Thioredoxin minibinder design: a study of residue swaps

The target is a bacterial thiol reductase, thioredoxin: MNRGILYFSAPWCGPCKVMSPLIEQMEKQGKIKVKKINVDYDAQMPQKYSVKSVPTLILTDLDGNEISRKIGNLSEQQIQDFYNG
The binder is a 93-residue minibinder, and its starting sequence is: DEDEDEDEAEAYFEAFISTIAYFLPDEKDEYEDLIMSDDVDEDSLKELFETIFDRLAEKAKNKAARSFAKYQKSNKDDFVKAFKKYKKKKKKR

This is the structural model for those sequences.
Amino acid sequence: MNRGILYFSAPWCGPCKVMSPLIEQMEKQGKIKVKKINVDYDAQMPQKYSVKSVPTLILTDLDGNEISRKIGNLSEQQIQDFYNG
Amino acid sequence: DEDEDEDEAEAYFEAFISTIAYFLPDEKDEYEDLIMSDDVDEDSLKELFETIFDRLAEKAKNKAARSFAKYQKSNKDDFVKAFKKYKKKKKKR
């Protein structure tokens, strides 16, 4: 099944400073497919997916429908499990 | 352990405190103390969150950031619920 992660973040988000490099590394390694959403520059995506906090990961299908979500920092293994789940 | 709701509550708290520390560094300790007080009631907590989100919207650098802070404000009840759960978790030690 094709799927992707929407990763909601912001430059002012302290926990995102740890999570963003991890997300980028995992994407570069081909472990996950991710679209990065900066809430400082995208007013519509947080409201479309009811994202009220950053960081937030949303697992979506090909049509953009939400399958599941996780709020807050995750370890590499937790992100991988989330993506594969 | 199966503490997914408590983990979510902690994530809300940590993200919120980090935001205050970034935008309102001189006020962080005061707001944190007020939020964590044993005496704060739900209505006072809602008013405090409204005040804080208004301050965050005021500090926002652009329209999207301001919209996000206002969106958080309109959903302050989620933050109240999360912080009440977080406070219970800290007391269970």
The structures here, and the changes in binding reported with them, are what a computational model predicts, not what anyone has observed.

1. What happens when Ser18Asp and Thr19Met on the binder's first helix are combined with Val40Ile in a loop? The starting design has no dependable modelled pose, so no contacts can be read for the old residues. Prediction: the candidate is superior by the score and becomes the parent. Asp18 now forms a side-chain hydrogen bond to the backbone of the target's Gly14, and Met19 packs against the target's Trp12, while Ile40 makes no steady contact. A likely reason is that Met19 offers Trp12 a larger nonpolar surface than threonine could, though the three swaps are not separated.

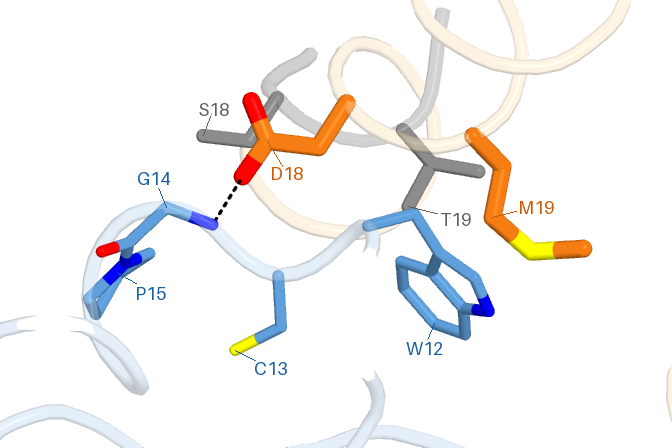
Close-up of Ser18Asp and Thr19Met near the target's Trp12, Cys13, Gly14 and Pro15, with old side chains gray, new ones orange and target residues blue. Dashes in these pictures mark polar contacts in a single prediction; only those that persist from model to model count as bonds in the text.

2. How much does the parent depend on its polar side chains? This candidate carries Asp18Asn on helix 1, plus Gln72Phe and Asp78Ser on helix 4. Asp18 bonds to the backbone of Gly14, Gln72 bonds to the backbone of the target's Lys52, and Asp78 packs on Lys52 and pairs with its charge. Prediction: it is far inferior by the score, and the parent stays. The model no longer finds a pose it can trust, so there are no new contacts to read. Serine cannot answer the charge of Lys52 as aspartate does, which may be part of the cost, but any of the three swaps could be responsible.

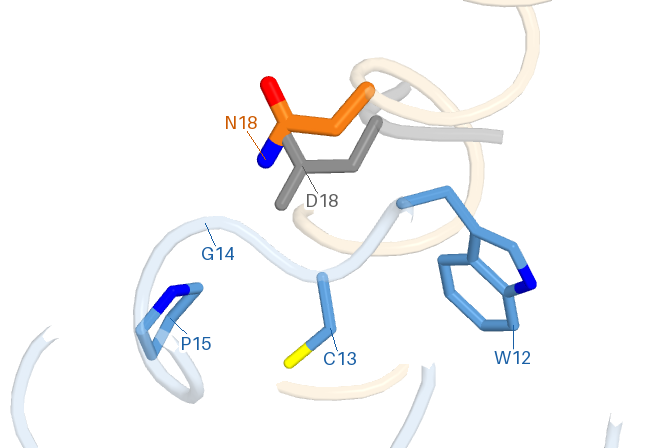
Close-up of Asp18Asn, laid onto the earlier design's pose, with the target's Trp12, Cys13, Gly14 and Pro15.

3. Can the first helix be rebuilt where it faces Trp12? The swaps are Ala15Ser, Tyr22His and Phe23Ile on helix 1, and Lys76Ala on helix 4. In the parent, Ala15 only grazes Trp12, Ser53 and Val54 of the target, Tyr22 and Phe23 both pack on Trp12, and Lys76 has no steady contact. Prediction: superior by the score, so this candidate is the new parent. Ser15 gains a hydrogen bond to the backbone of Val54, and His22 keeps the packing on Trp12. Ile23 loses its contact, and Ala76 still has none. Serine's hydroxyl can form a bond that alanine cannot, which may help, although four swaps share the result.

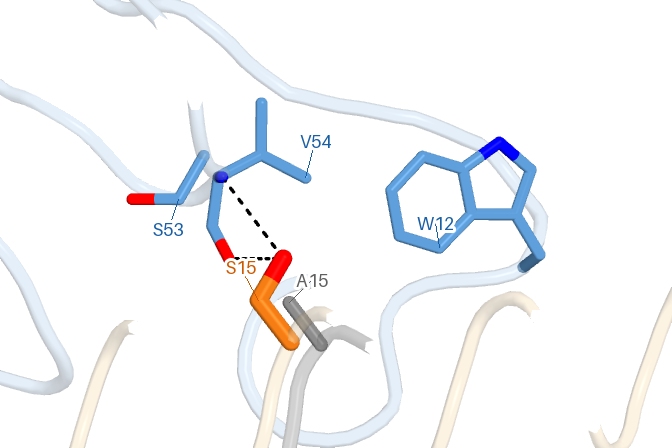
Close-up of Ala15Ser with the target's Trp12, Ser53 and Val54.

4. Does the acidic start of helix 1 matter? Here Glu4Tyr and Glu8Arg come with Asn62Leu in a loop and Asp78Glu on helix 4. Glu4 forms a salt bridge with the target's Lys70, Glu8 packs on Ile71, Asn62 lightly touches Asp40 and Tyr41, and Asp78 packs on and pairs with Lys52. Prediction: far inferior by the score; the parent is unchanged. No reliable pose remains. Removing negative charge near Lys70 and adding an arginine close by probably works against this basic patch, but the blame cannot be divided among four swaps.

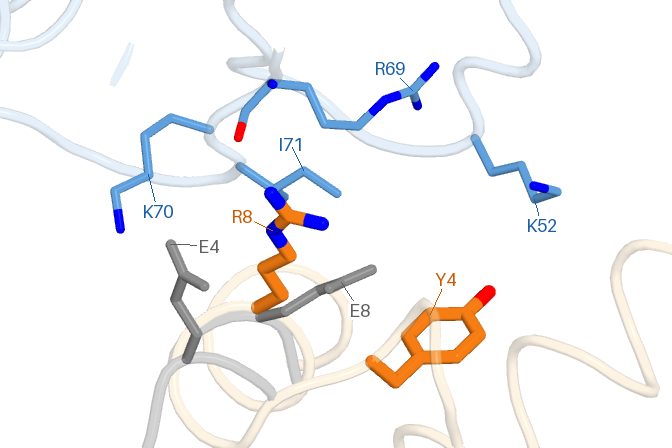
Close-up of Glu4Tyr and Glu8Arg, laid onto the earlier design's pose, with the target's Lys52, Arg69, Lys70 and Ile71.

5. Must helix 4 present aromatic rings? Phe68Gln and Tyr71Leu test this, alongside Asn62His in the loop. Phe68 packs on Trp12, Val39, Pro46 and Lys52 of the target, Tyr71 packs on Gln47, Ser50 and Lys52, and Asn62 only brushes Asp40 and Tyr41. Prediction: the score puts this candidate far inferior, and the parent is kept. The modelled interface can no longer be placed with confidence. Two rings disappear at once, a plausible cause, though the histidine at 62 is not excluded.

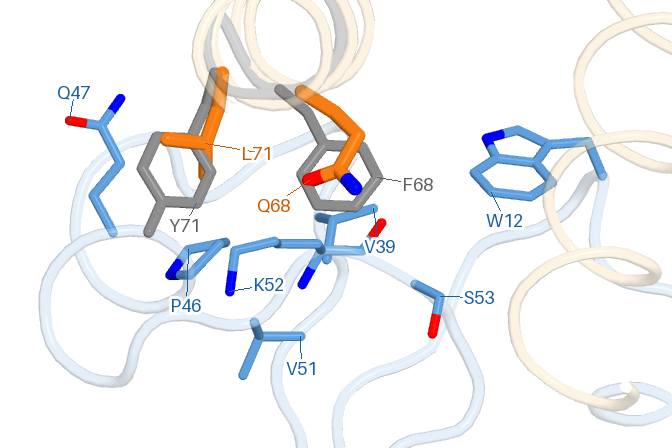
Close-up of Phe68Gln and Tyr71Leu, laid onto the earlier design's pose, with the target's Trp12, Val39, Pro46, Gln47, Val51, Lys52 and Ser53.

6. Would gentler substitutions be tolerated? Glu4Asp keeps its charge, Glu8Thr is smaller, Met19Phe brings in a ring, and Phe68Met stays nonpolar. The old residues meet Lys70 (a salt bridge), Ile71, Trp12, and the group of Trp12, Val39, Pro46 and Lys52, in that order. Prediction: far inferior by the score, with no change of parent. Again the model offers no trustworthy pose. Methionine lacks the flat ring of Phe68, which may matter beside Trp12, but three other swaps came with it.

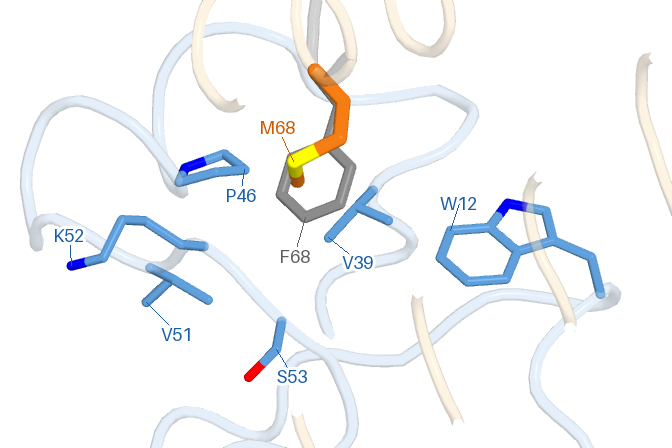
Close-up of Phe68Met with the target's Trp12, Val39, Pro46, Val51, Lys52 and Ser53.

7. What if both helix 4 rings stay aromatic but become more polar or smaller? The swaps are Phe68Tyr and Tyr71His. Phe68 packs on Trp12, Val39, Pro46 and Lys52, and Tyr71 on Gln47, Ser50 and Lys52. Prediction: the candidate is level with the parent by the score, so the parent stays. Tyr68 keeps Trp12, Val39 and Pro46 but not Lys52, and His71 keeps only Gln47. Nearby, Gln72 now packs on Lys52 and bonds to the backbone of Val51 instead of that of Lys52. Keeping a ring at both positions may be why so little changes.

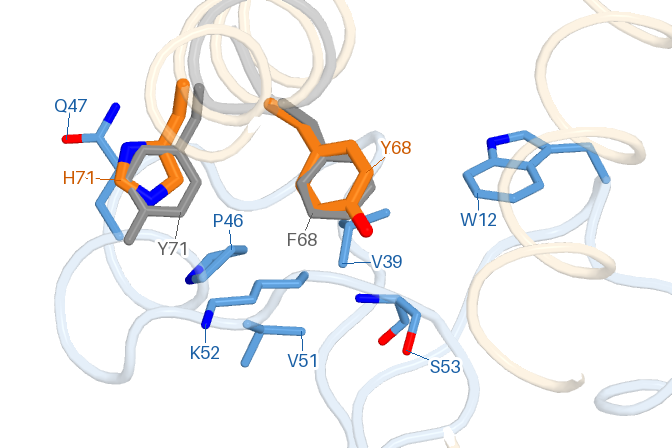
Close-up of Phe68Tyr and Tyr71His with the target's Trp12, Val39, Pro46, Gln47, Val51, Lys52 and Ser53.

8. Suppose Phe68Tyr is paired with Phe79His instead, leaving Tyr71 alone? Phe68 has the contacts just described, and Phe79, further along helix 4, packs on Lys52. Prediction: superior by the score, and the parent is replaced. Tyr68 holds Trp12, Val39 and Pro46, His79 touches Lys52 only lightly, Tyr71 loses its Lys52 contact, and Gln72 makes the same shift to Val51 as before. The contacts do not explain the gain, since several around Lys52 weaken. Phe68Tyr was also in the previous candidate, which was merely level, so it does not clearly earn the credit.

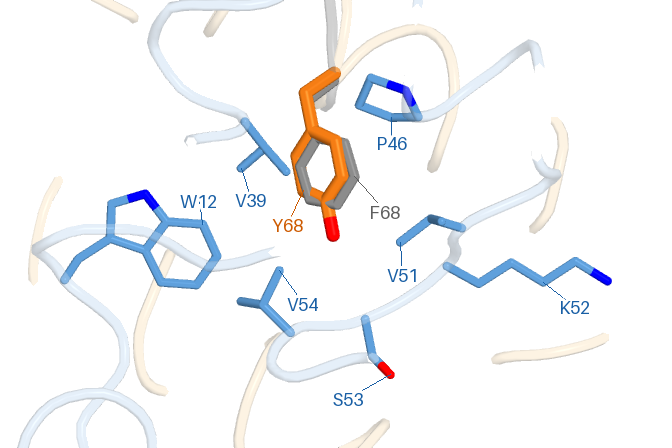
Close-up of Phe68Tyr with the target's Trp12, Val39, Pro46, Val51, Lys52, Ser53 and Val54.

9. Can more nonpolar surface help? Glu8Leu and Glu14Ala on helix 1 join Asn62Phe in the loop. Glu8 packs on Ile71, Glu14 just reaches Pro15, and Asn62 lightly touches Asp40 and Tyr41. Prediction: no real difference by the score, and the parent remains. Leu8 still packs on Ile71, Ala14 touches nothing steadily, and Phe62 packs on Asp40 and Tyr41. Glu4, however, loses its salt bridge with Lys70. Perhaps the added packing and the lost charge pair offset each other.

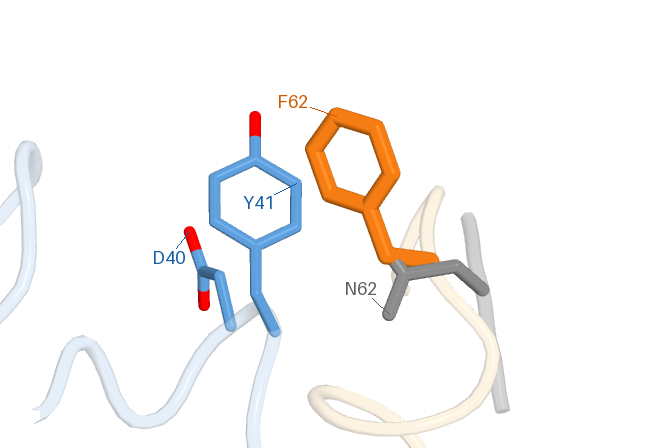
Close-up of Asn62Phe with the target's Asp40 and Tyr41.

10. What do charge changes do at both ends of the interface? Glu4Lys and Met19Gly on helix 1 are combined with Ala64Glu on helix 4. Glu4 pairs with Lys70, Met19 packs on Trp12, and Ala64 packs on Tyr41, Asp42 and Ala43. Prediction: far inferior by the score; the parent holds. No pose can be relied on. Lysine facing Lys70 and glutamate beside Asp42 both bring like charges together, a probable penalty, though Met19Gly also strips away a side chain.

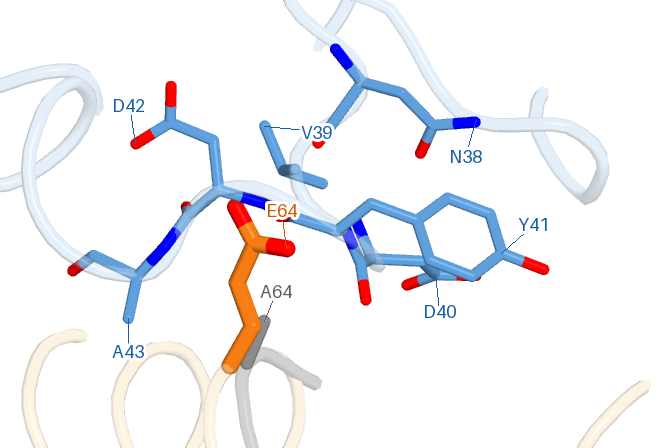
Close-up of Ala64Glu, laid onto the earlier design's pose, with the target's Asn38, Val39, Asp40, Tyr41, Asp42 and Ala43.

11. Can aliphatic or longer side chains stand in at the centre? The swaps are Tyr12Ile and Ser15Gln on helix 1 and Tyr68Leu on helix 4. Tyr12 packs on Lys52, Ser53 and Ile71. Ser15 packs on Ser53 and bonds to the backbone of Val54. Tyr68 packs on Trp12, Val39 and Pro46. Prediction: by the score this is far inferior, and the parent is retained. The binding pose becomes unreadable. Losing two aromatic rings together is a reasonable suspect, but Ser15Gln may contribute.

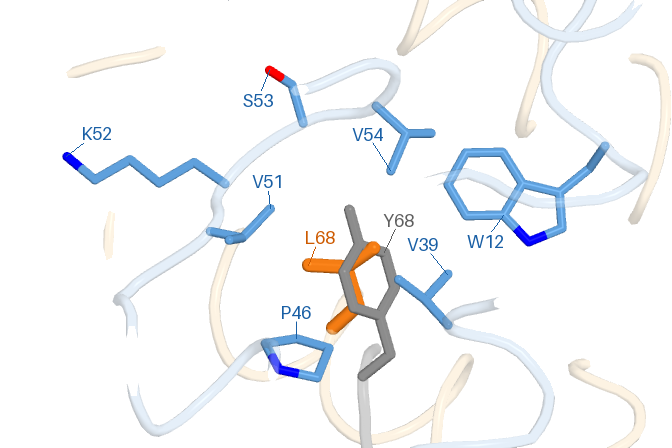
Close-up of Tyr68Leu with the target's Trp12, Val39, Pro46, Val51, Lys52, Ser53 and Val54.

12. What suits the position facing Ile71? Glu8Val on helix 1 is tried with Glu58Lys on helix 3. Glu8 packs on Ile71, while Glu58 has no steady contact. Prediction: superior by the score, making this candidate the parent. Val8 also packs on Ile71, and Lys58 still touches nothing steadily. A nonpolar valine probably fits beside isoleucine better than a charged glutamate does, though the effect of Glu58Lys was not isolated.

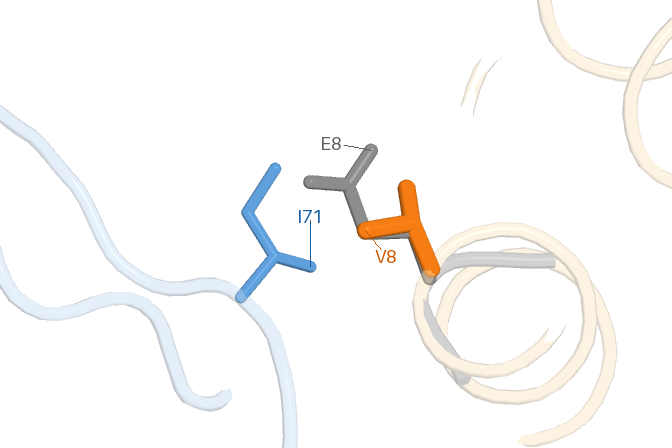
Close-up of Glu8Val with the target's Ile71.

13. Can helix 4 gain polar contacts? Ala65Arg is joined by Tyr71His. Ala65 packs on Asp40, and Tyr71 on Gln47 and Ser50. Prediction: inferior by the score, plainly but not drastically, so the parent stays. Arg65 adds a salt bridge with Asp40. His71 keeps Gln47, loses Ser50 and bonds to the backbone of Val51. Ala64 also reaches Asp40, and Ser67 bonds to the backbone of Ala43. On contacts alone this looks richer, so they do not explain the drop.

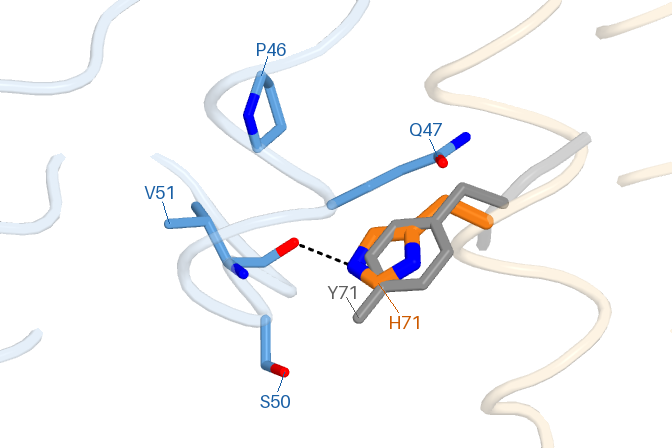
Close-up of Tyr71His with the target's Pro46, Gln47, Ser50 and Val51.

14. Do His22 and Asp78 need their polar character? The swaps are His22Leu on helix 1 and Asp78Gln on helix 4. His22 packs on Trp12, and Asp78 packs on Lys52 and forms a salt bridge with it. Prediction: far inferior by the score, with the parent unchanged. The model cannot settle the complex. Glutamine has no charge to offer Lys52, a likely loss, but the leucine could be equally at fault.

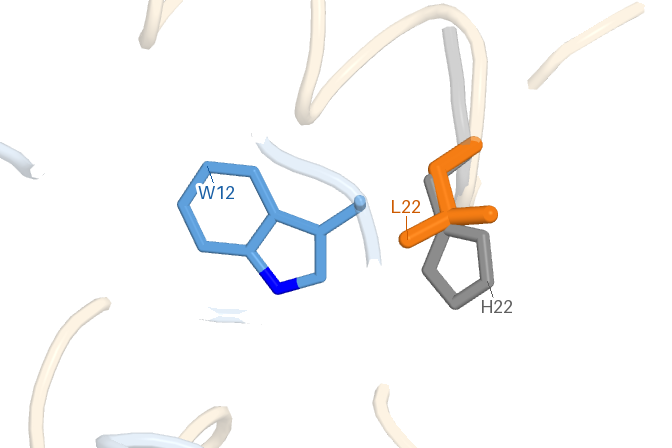
Close-up of His22Leu, laid onto the earlier design's pose, with the target's Trp12.

15. Is there room for bulkier or differently shaped nonpolar groups? Ala11Val and Met19Leu on helix 1 accompany Gln72Phe on helix 4. Ala11 lightly touches Ser53, Ile71 and Gly72, Met19 packs on Trp12, and Gln72 packs on Lys52 and bonds to the backbone of Val51. Prediction: the candidate is far inferior by the score, and the parent survives. No dependable contacts are left. Phenylalanine's side chain cannot replace glutamine's hydrogen bond, which may be one cause among three.

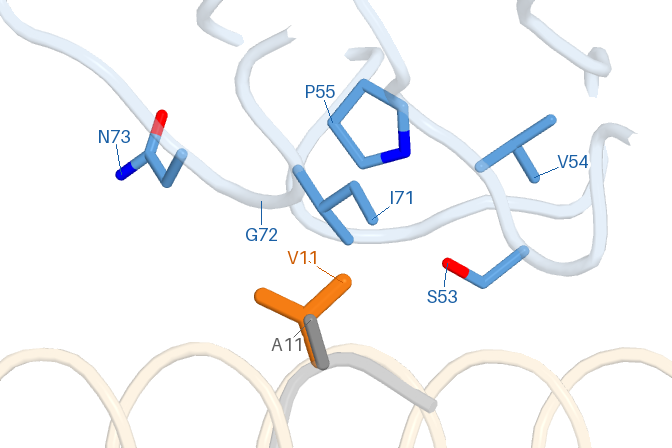
Close-up of Ala11Val, laid onto the earlier design's pose, with the target's Ser53, Val54, Pro55, Ile71, Gly72 and Asn73.

16. If the charge at 18 is kept, does length matter? Asp18Glu on helix 1 is tested with Ala65Tyr on helix 4. Asp18 packs on Trp12 and bonds to the backbone of Gly14; Ala65 packs on Asp40. Prediction: far inferior by the score; the parent carries on. The pose is lost. Both new side chains are larger than the old ones, so crowding is possible, but which swap does the harm is unknown.

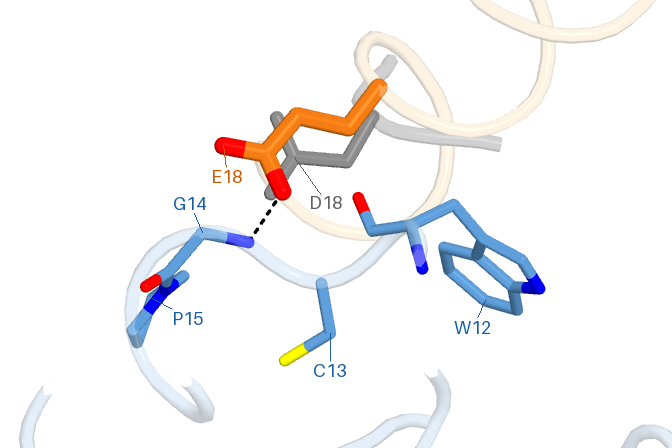
Close-up of Asp18Glu with the target's Trp12, Cys13, Gly14 and Pro15.

17. Can branched nonpolar residues replace two small ones? Ser15Ile is on helix 1 and Ala65Val on helix 4. Ser15 packs on Ser53 and bonds to the backbone of Val54, while Ala65 packs on Asp40. Prediction: far inferior by the score, so the parent does not move. There is no credible pose to inspect. Isoleucine cannot make serine's side-chain hydrogen bond, a probable cost, with Ala65Val as the other suspect.

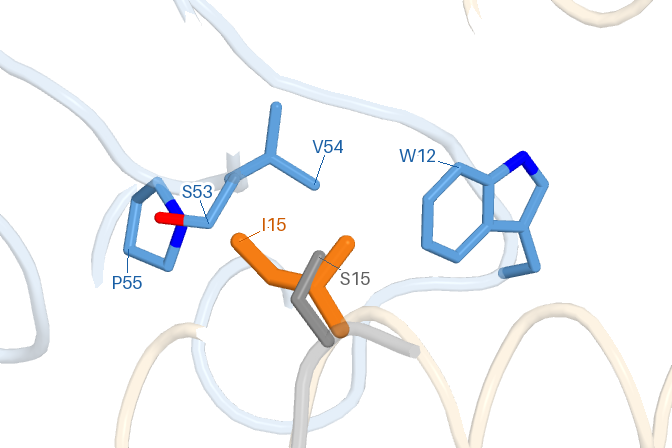
Close-up of Ser15Ile, laid onto the earlier design's pose, with the target's Trp12, Ser53, Val54 and Pro55.

18. How does Ala65Arg fare in different company, with Asp1Ser at the start of the chain and Asn62Thr in the loop? Asp1 has no steady contact, Asn62 bonds to the backbone of Asp40, and Ala65 packs on Asp40. Prediction: superior by the score, and this candidate becomes the parent. Arg65 packs on Asp40 and forms a salt bridge with it, Thr62 keeps the backbone bond and also packs on Tyr41, and Ala64 reaches Asp40. Opposite charges at Arg65 and Asp40 probably help. Because the same arginine appeared earlier in an inferior candidate beside Tyr71His, suspicion there shifts towards the histidine, without proof.

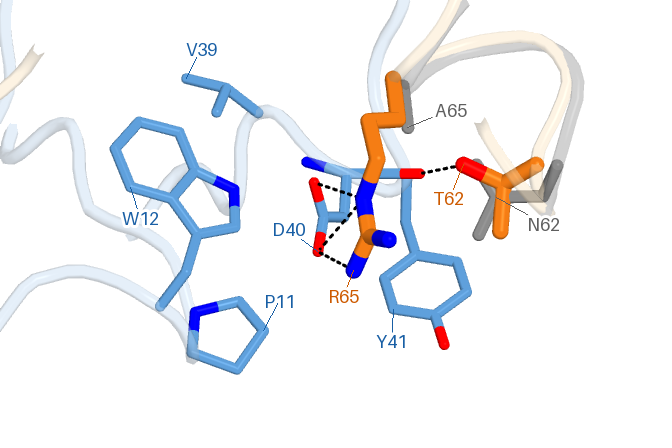
Close-up of Asn62Thr and Ala65Arg with the target's Pro11, Trp12, Val39, Asp40 and Tyr41.

The last candidate is the overall best, far superior to the starting design by the score, and its modelled interface is confident. Its sequence is: SEDEDEDVAEAYFESFIDMIAHILPDEKDEYEDLIMSDDIDEDSLKELFETIFDRLAKKAKTKARRSYAKYQKSNADDHVKAFKKYKKKKKKR

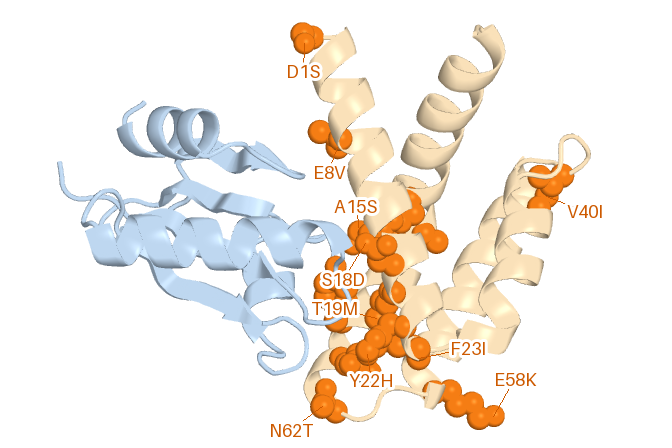
The whole final complex, with the target pale blue, the binder pale orange and the side chains that differ from the start shown as orange spheres.

What does this target want from a binder? Around Trp12, the predictions favor an aromatic residue at 68, where phenylalanine and tyrosine both hold but glutamine, methionine and leucine appear only in failed combinations. They also favor Met19 and His22 packing on Trp12, and a short acid, Asp18, bonding to the backbone of Gly14. Near Ser53 and Val54, they favor small, polar Ser15, with Tyr12 alongside. Facing Ile71, nonpolar Val8 looks best, and Leu8 is tolerated. The basic residues favor acids: Asp78 for Lys52 and, less certainly, Glu4 for Lys70, since losing that salt bridge once left the score level. Gln72 serves the strand edge at Val51 and Lys52, and Tyr71 seems a safer choice than histidine or leucine. At the acidic loop, Arg65 pairs with Asp40, Thr62 spans Asp40 and Tyr41, and Ala64 stays small. The predictions advise against like charges facing each other, bulk at 11 or 15, and loss of the ring at 68. Most of these swaps were tested in groups, so each lesson is a lead to test singly, not a settled rule.